Biochemist: A lone tryptophan sits on a loop in this arginine-rich site on a bacterial BrnT family toxin.

The target is: MEFEWDLSREVVNVRRHRVTFSEAVESFLDPHGFQLVDAKHSREEQRFYWVGKSEAERILTTRFTRRGKKIRIIGSAEWRKFKRLYHETTKPE

The starting minibinder is: MKEVSKEEAVEQIFGLKAFQDVVKRIPLNEIDLGGEEYEESERLHDEVARIRTSHFKENNIKVIVNQ

Computed backbone of the complex, before any changes:
Amino acid sequence: MEFEWDLSREVVNVRRHRVTFSEAVESFLDPHGFQLVDAKHSREEQRFYWVGKSEAERILTTRFTRRGKKIRIIGSAEWRKFKRLYHETTKPE
Amino acid sequence: MKEVSKEEAVEQIFGLKAFQDVVKRIPLNEIDLGGEEYEESERLHDEVARIRTSHFKENNIKVIVNQ
Repeated sequence: MEFEWDLSREVVNVRRHRVTFSEAVESFLDPHGFQLVDAKHSREEQRFYWVGKSEAERILTTRFTRRGKKIRIIGSAEWRKFKRLYHETTKPE
Repeated sequence: MKEVSKEEAVEQIFGLKAFQDVVKRIPLNEIDLGGEEYEESERLHDEVARIRTSHFKENNIKVIVNQ
């Protein structure tokens, strides 16, 4: 799985949310993570959310698009509603 | 061509007044935005990208991603 992003997007994201895109990449490796379609904001490219846990144990919601085989990260932050959804779908048996 | 690390590139962008002026206008709750607010947020992100590009181009800087 290959990742890319615009440095300016990451700088804004760190300034506003204190999340680097390197940490967002960690969340994509979460075997309990899941993808959602961002139908509301899909204009020229289909946009998605990834909800997953980083190595720092933060539940991140990462907006991204697919560029060929690459994942292009556009933003990442902690969002209460997706954190709640993560816990609901990953409850122990 | 001057080469800088990703970390130094980030610090340079943070230090730009133009960046600080634009970034403070970007809504924190961007995933819940719709319509006009979403489009304005995207325009502000595009403006940050232009600020970054102009800065590194004007100073003949290449960002090294291998570190």

How do they meet?

Structural biologist: Every structure and binding effect here is computed, with nothing measured. The binder's three helices gather around the target helix running from L7 to H17, while a binder loop reaches toward the target's Y49, R63 and that tryptophan, W79.

Biochemist: With the starting design as the reference, what does I13W+N29L do?

Structural biologist: It is expected to be a much weaker binder. I13, in helix 1, rests on target L7 and V11, and the loop's N29 lies against target W79. The variant cannot be placed reliably. Tryptophan may be too bulky, but either change could be responsible.

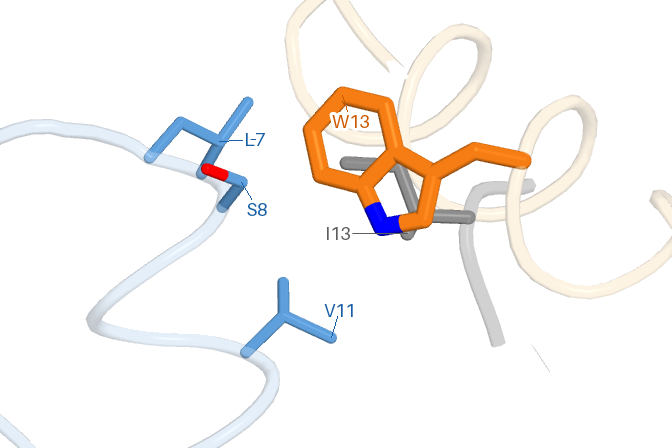
I13W beside target L7, S8 and V11, with the old side chain gray, the new one orange and target residues blue. Here and below, any dashes link polar atoms that lie close in one sampled model; a bond that most other predictions lack is treated as absent in the text.

Biochemist: And K6V+E30L?

Structural biologist: Binding is far less likely, by the model, and no dependable arrangement emerges. Binder K6 and E30 form salt bridges with target E10 and R63, respectively. Hydrocarbon side chains cannot replace those charge pairs, which plausibly explains the loss.

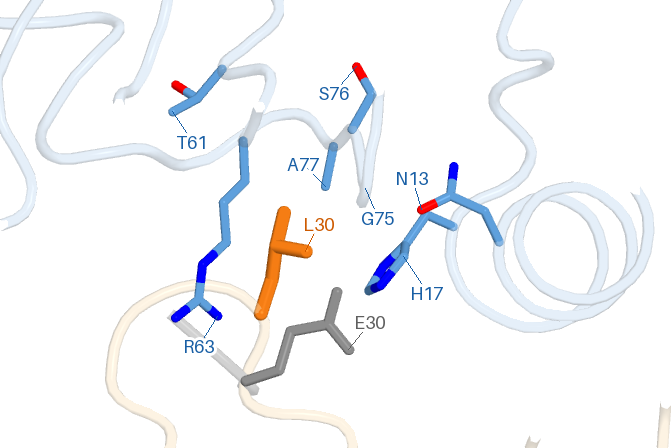
E30L with nearby target residues, including H17 and R63.

Biochemist: What about I13Y+F19M?

Structural biologist: This too is expected to bind much more weakly. Binder I13 and F19 both cover target V11, with F19 reaching from helix 2 to target R15 as well. The new contacts are uncertain, but adding one ring and removing another may spoil the fit.

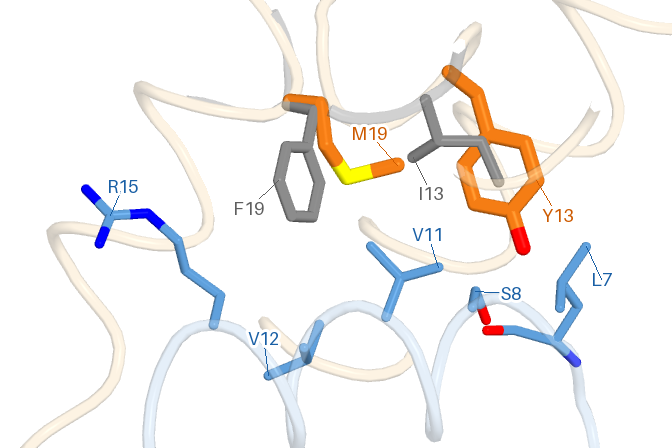
I13Y+F19M laid onto the reference's pose, near target L7, V11 and R15.

Biochemist: How does V10F fare?

Structural biologist: It is expected to be a stronger binder and becomes the reference. Valine in helix 1 touches target L7 and V11; phenylalanine keeps both and adds target E10 and V14. The ring probably buries more of the target helix, outweighing the lost packing between binder E30 and target R63.

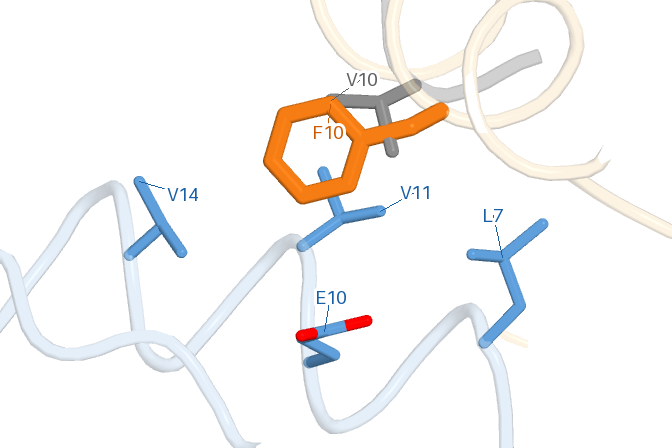
V10F with target L7, E10, V11 and V14.

Biochemist: What happens with F14E+E30D?

Structural biologist: The model makes it less likely to bind, so the reference stays. F14 in helix 1 lies against target V11 and R15, which glutamate only grazes. The shorter D30 trades the salt bridge to target R63 for a hydrogen bond to target H17, and binder I31 rearranges its contacts. Either change could carry the cost.

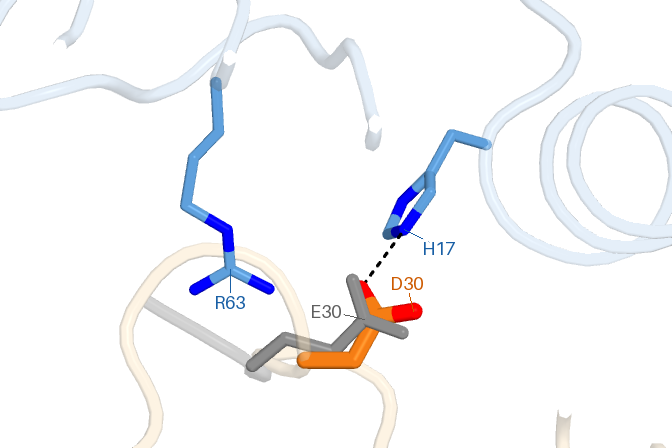
E30D with target H17 and R63.

Biochemist: And V23D+H45Q?

Structural biologist: A much weaker binder is expected, with no trustworthy placement. V23 in helix 2 and H45 in helix 3 both press against target V12. Burying an aspartate there is probably costly despite the nearby arginines, and losing the histidine ring may also matter.

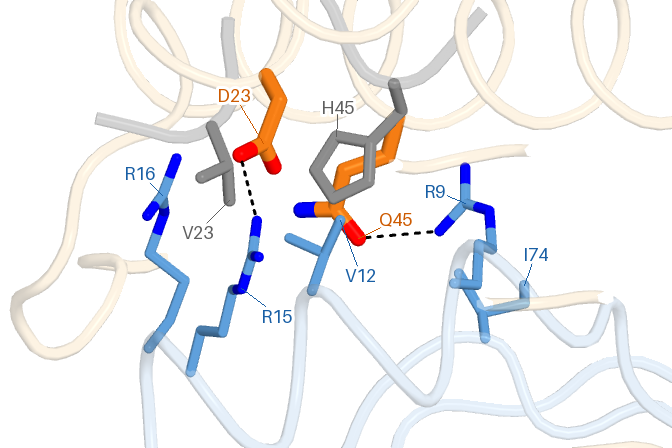
V23D+H45Q near target R9, V12, R15 and R16.

Biochemist: What does E58R do?

Structural biologist: Predicted binding is about the same, and the change is not kept. Neither side chain at this helix 3 position makes a lasting target contact, which likely explains why reversing the charge is tolerated.

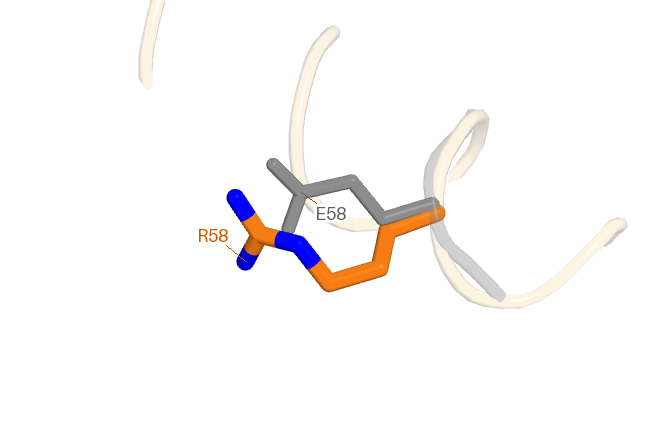
E58R with the old binder laid onto the new pose and no target residue close enough to draw.

Biochemist: And the same swap in the loop, E30R?

Structural biologist: It is about as likely to bind, by the model, so the reference keeps E30. The salt bridge to target R63 disappears, and arginine merely brushes target R47, Y49 and W79. That bridge appears dispensable here, so we cannot simply blame position 30 for the earlier losses.

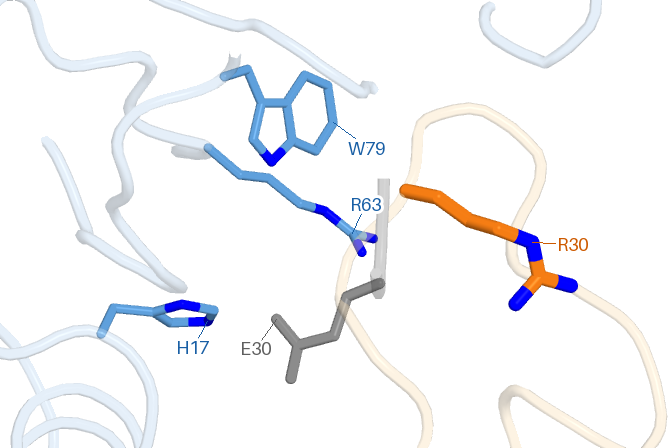
E30R with target H17, R63 and W79.

Biochemist: How about F10L+Y38R?

Structural biologist: That variant is far less likely to bind, by the model. Of the phenylalanine's partners, leucine retains only target V11. Y38 in helix 3 leans on target H41 and hydrogen-bonds to target R47, whereas arginine brings positive charge near target R47 and R63. Lost packing and repulsion may both contribute.

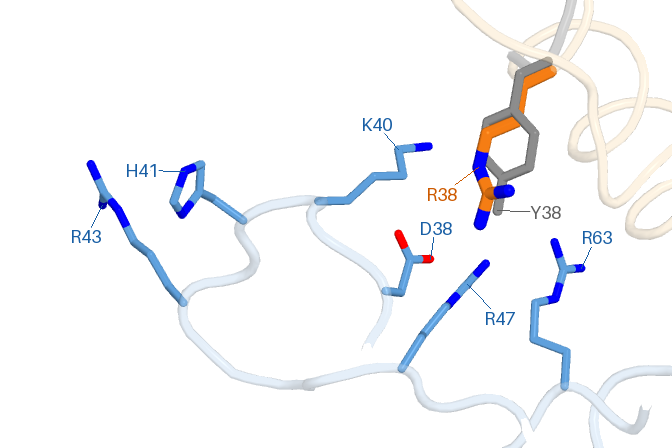
Y38R among target residues including H41, R47 and R63.

Biochemist: What comes of I13M+H45Y?

Structural biologist: A stronger binder is expected, and both changes enter the reference. Methionine keeps target V11 but gives up L7. Tyrosine meets target R9 and V12, as histidine does. Elsewhere, binder I31 gains a backbone hydrogen bond to target Y49. A flexible methionine or a larger ring may fit better, but their effects cannot be separated.

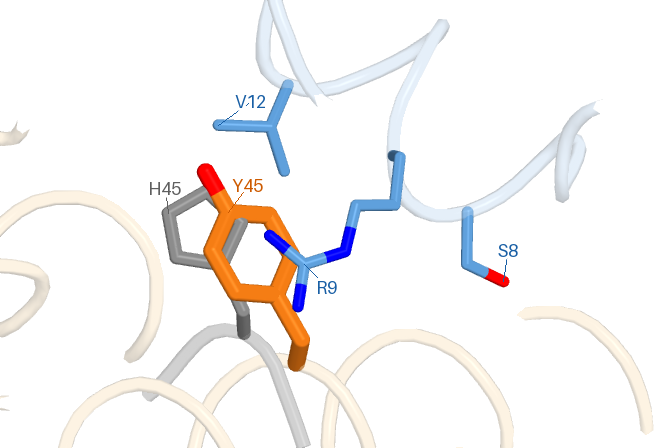
H45Y with target S8, R9 and V12.

Biochemist: And Y45W+R52W?

Structural biologist: Expected binding is essentially unchanged, so the reference stands. Binder W45 retains target R9 and V12. R52, also in helix 3, touches target L7 and hydrogen-bonds to S8; tryptophan instead covers target L7, S8 and V11. Gains and losses elsewhere may cancel.

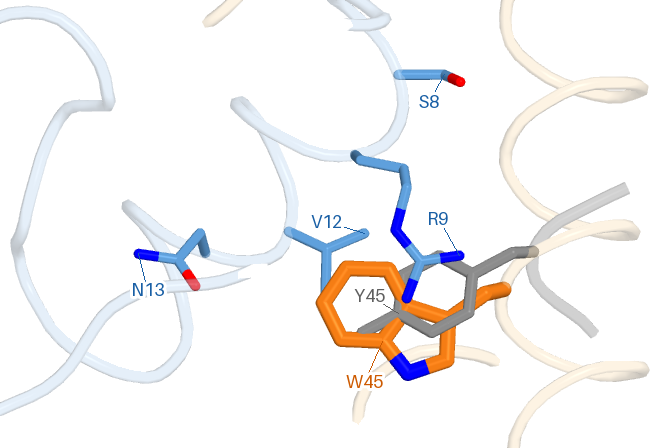
Y45W with target S8, R9, V12 and N13.

Biochemist: What about F19V+Y45E?

Structural biologist: By the model, binding becomes far less likely. Both original rings contact target V12, with binder F19 also covering target V11 and R15. The variant has no reliable placement, perhaps because a small valine and a charged glutamate cover that hydrophobic patch poorly.

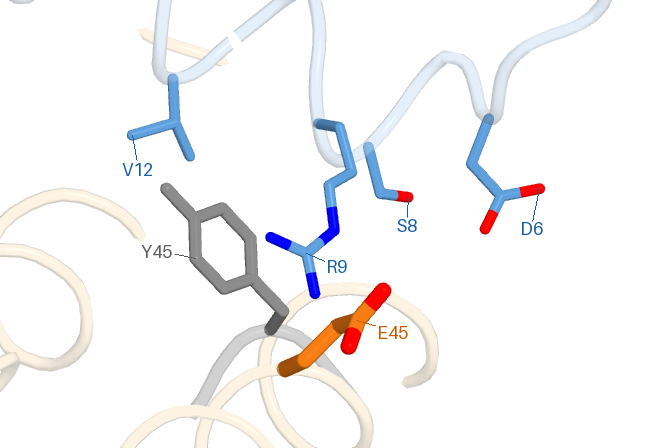
Y45E laid onto the reference's pose, near target D6, S8, R9 and V12.

Biochemist: How does I31L+L33K compare?

Structural biologist: It is expected to be a far weaker binder. The loop's I31 nestles among target Y49, R63, W79 and F82, while binder L33 makes a backbone hydrogen bond to target H41. Neither replacement holds a contact, and the binder shifts. Altered branching or a lysine near this basic surface could be responsible.

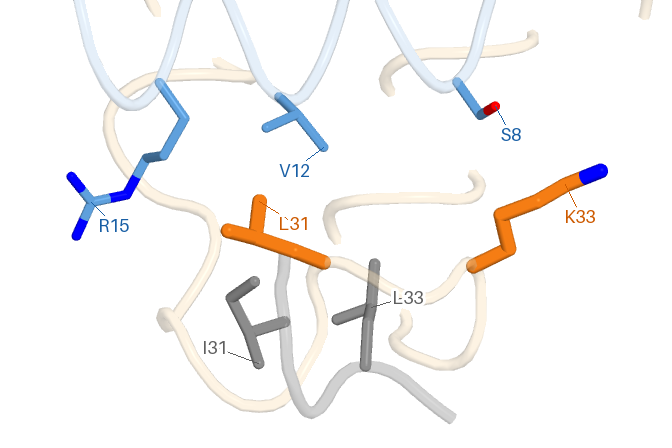
I31L+L33K with the old binder laid onto the new pose, near target S8, V12 and R15.

Biochemist: And I26G+D32N?

Structural biologist: Much weaker binding is expected. The loop's I26 contacts target V12 and R16, with a backbone hydrogen bond to the latter; glycine scarcely reaches R16. Binder D32 only skims target K40, while asparagine lies against target W79. Glycine may loosen the loop, and removing a negative charge may hurt too.

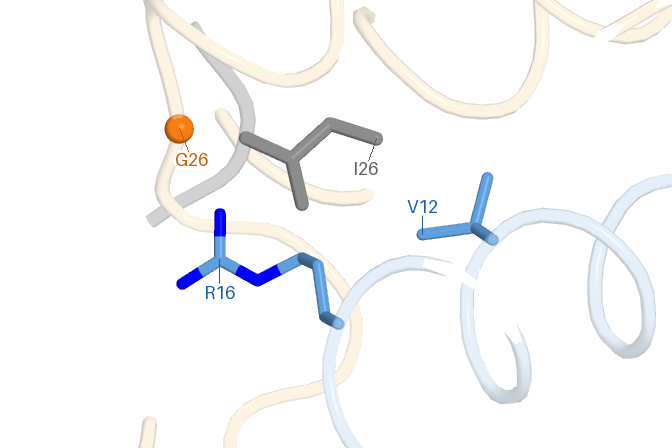
I26G with target V12 and R16.

Biochemist: What does G34S+R52W do?

Structural biologist: It is more likely to bind, by the model, and becomes the reference. Tryptophan again replaces arginine's contacts with packing across target L7, S8 and V11, and binder V65 now reaches L7. Neither glycine nor serine at loop position 34 holds a target contact. Since R52W brings no gain alongside Y45W, the contacts do not settle which change helps.

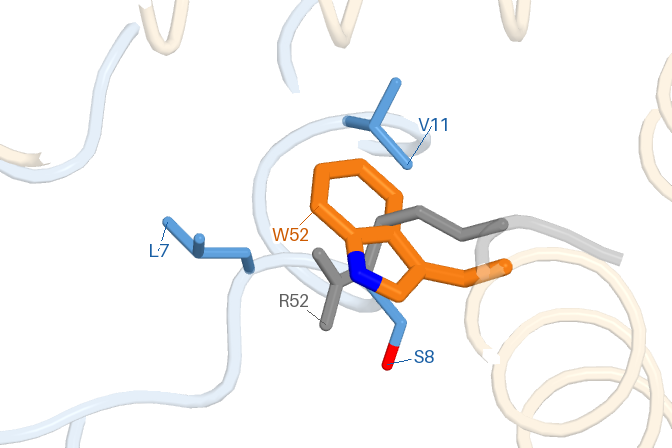
R52W with target L7, S8 and V11.

Biochemist: And V23W+L28W?

Structural biologist: That is expected to be a much weaker binder. Binder V23 fits against target V12 and R16, and binder L28 makes a backbone hydrogen bond to R16. In the variant, the binder shifts, both tryptophans land near target F82, and binder K6 loses its packing on target L7 and E10. The rings probably cannot fit the original arrangement.

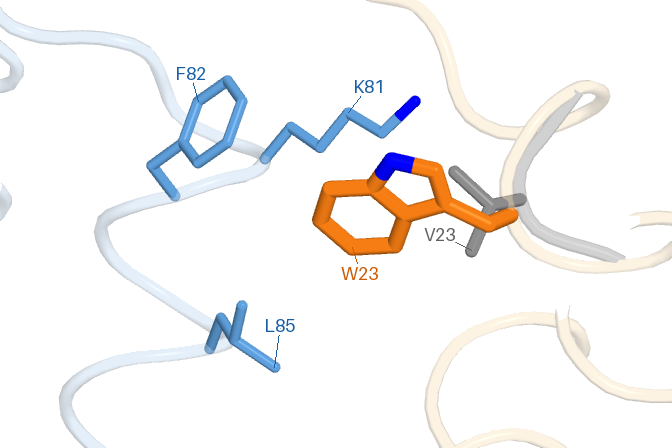
V23W with the old binder laid onto the new pose, near target K81, F82 and L85.

Biochemist: Which design comes out best overall?

Structural biologist: The one carrying V10F+I13M+G34S+H45Y+R52W, which is expected to be a far stronger binder than the start and has a confidently predicted interface.

Its sequence is: MKEVSKEEAFEQMFGLKAFQDVVKRIPLNEIDLSGEEYEESERLYDEVARIWTSHFKENNIKVIVNQ

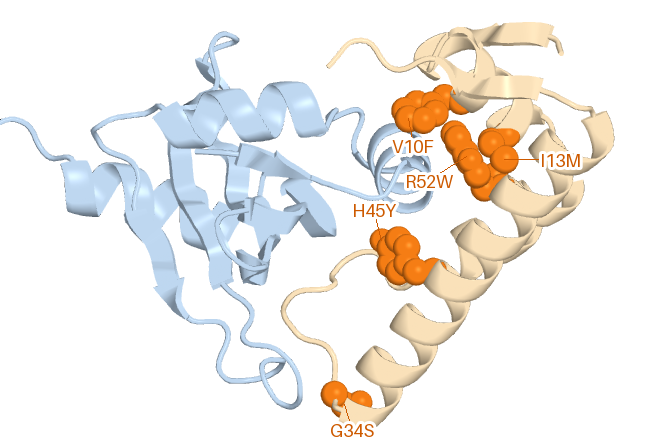
The final complex, with the target pale blue, the binder pale orange and side chains that differ from the start as orange spheres.

Biochemist: So what does this target want from a binder?

Structural biologist: The predictions favor broad hydrophobic cover of target L7, V11, V12 and V14. The binder supplies it through rings at 10, 14, 19, 45 and 52, methionine at 13 and a compact valine at 23. Only F10's benefit is shown by a single change.

On the basic side, they favor keeping binder I31 against target Y49, W79 and F82, binder I26 and its neighboring backbone against target R16, and binder Y38 against target H41 and R47. Binder K6, E39 and E42 supply complementary charges, though none is tested alone, while position 30 tolerates charge reversal.

The predictions disfavor variants with large rings at 13 or 23, acids on the hydrophobic patch, positive charges at 33 or 38, or glycine at 26. Each of those warnings comes from paired changes, so the blame on any one position remains an inference.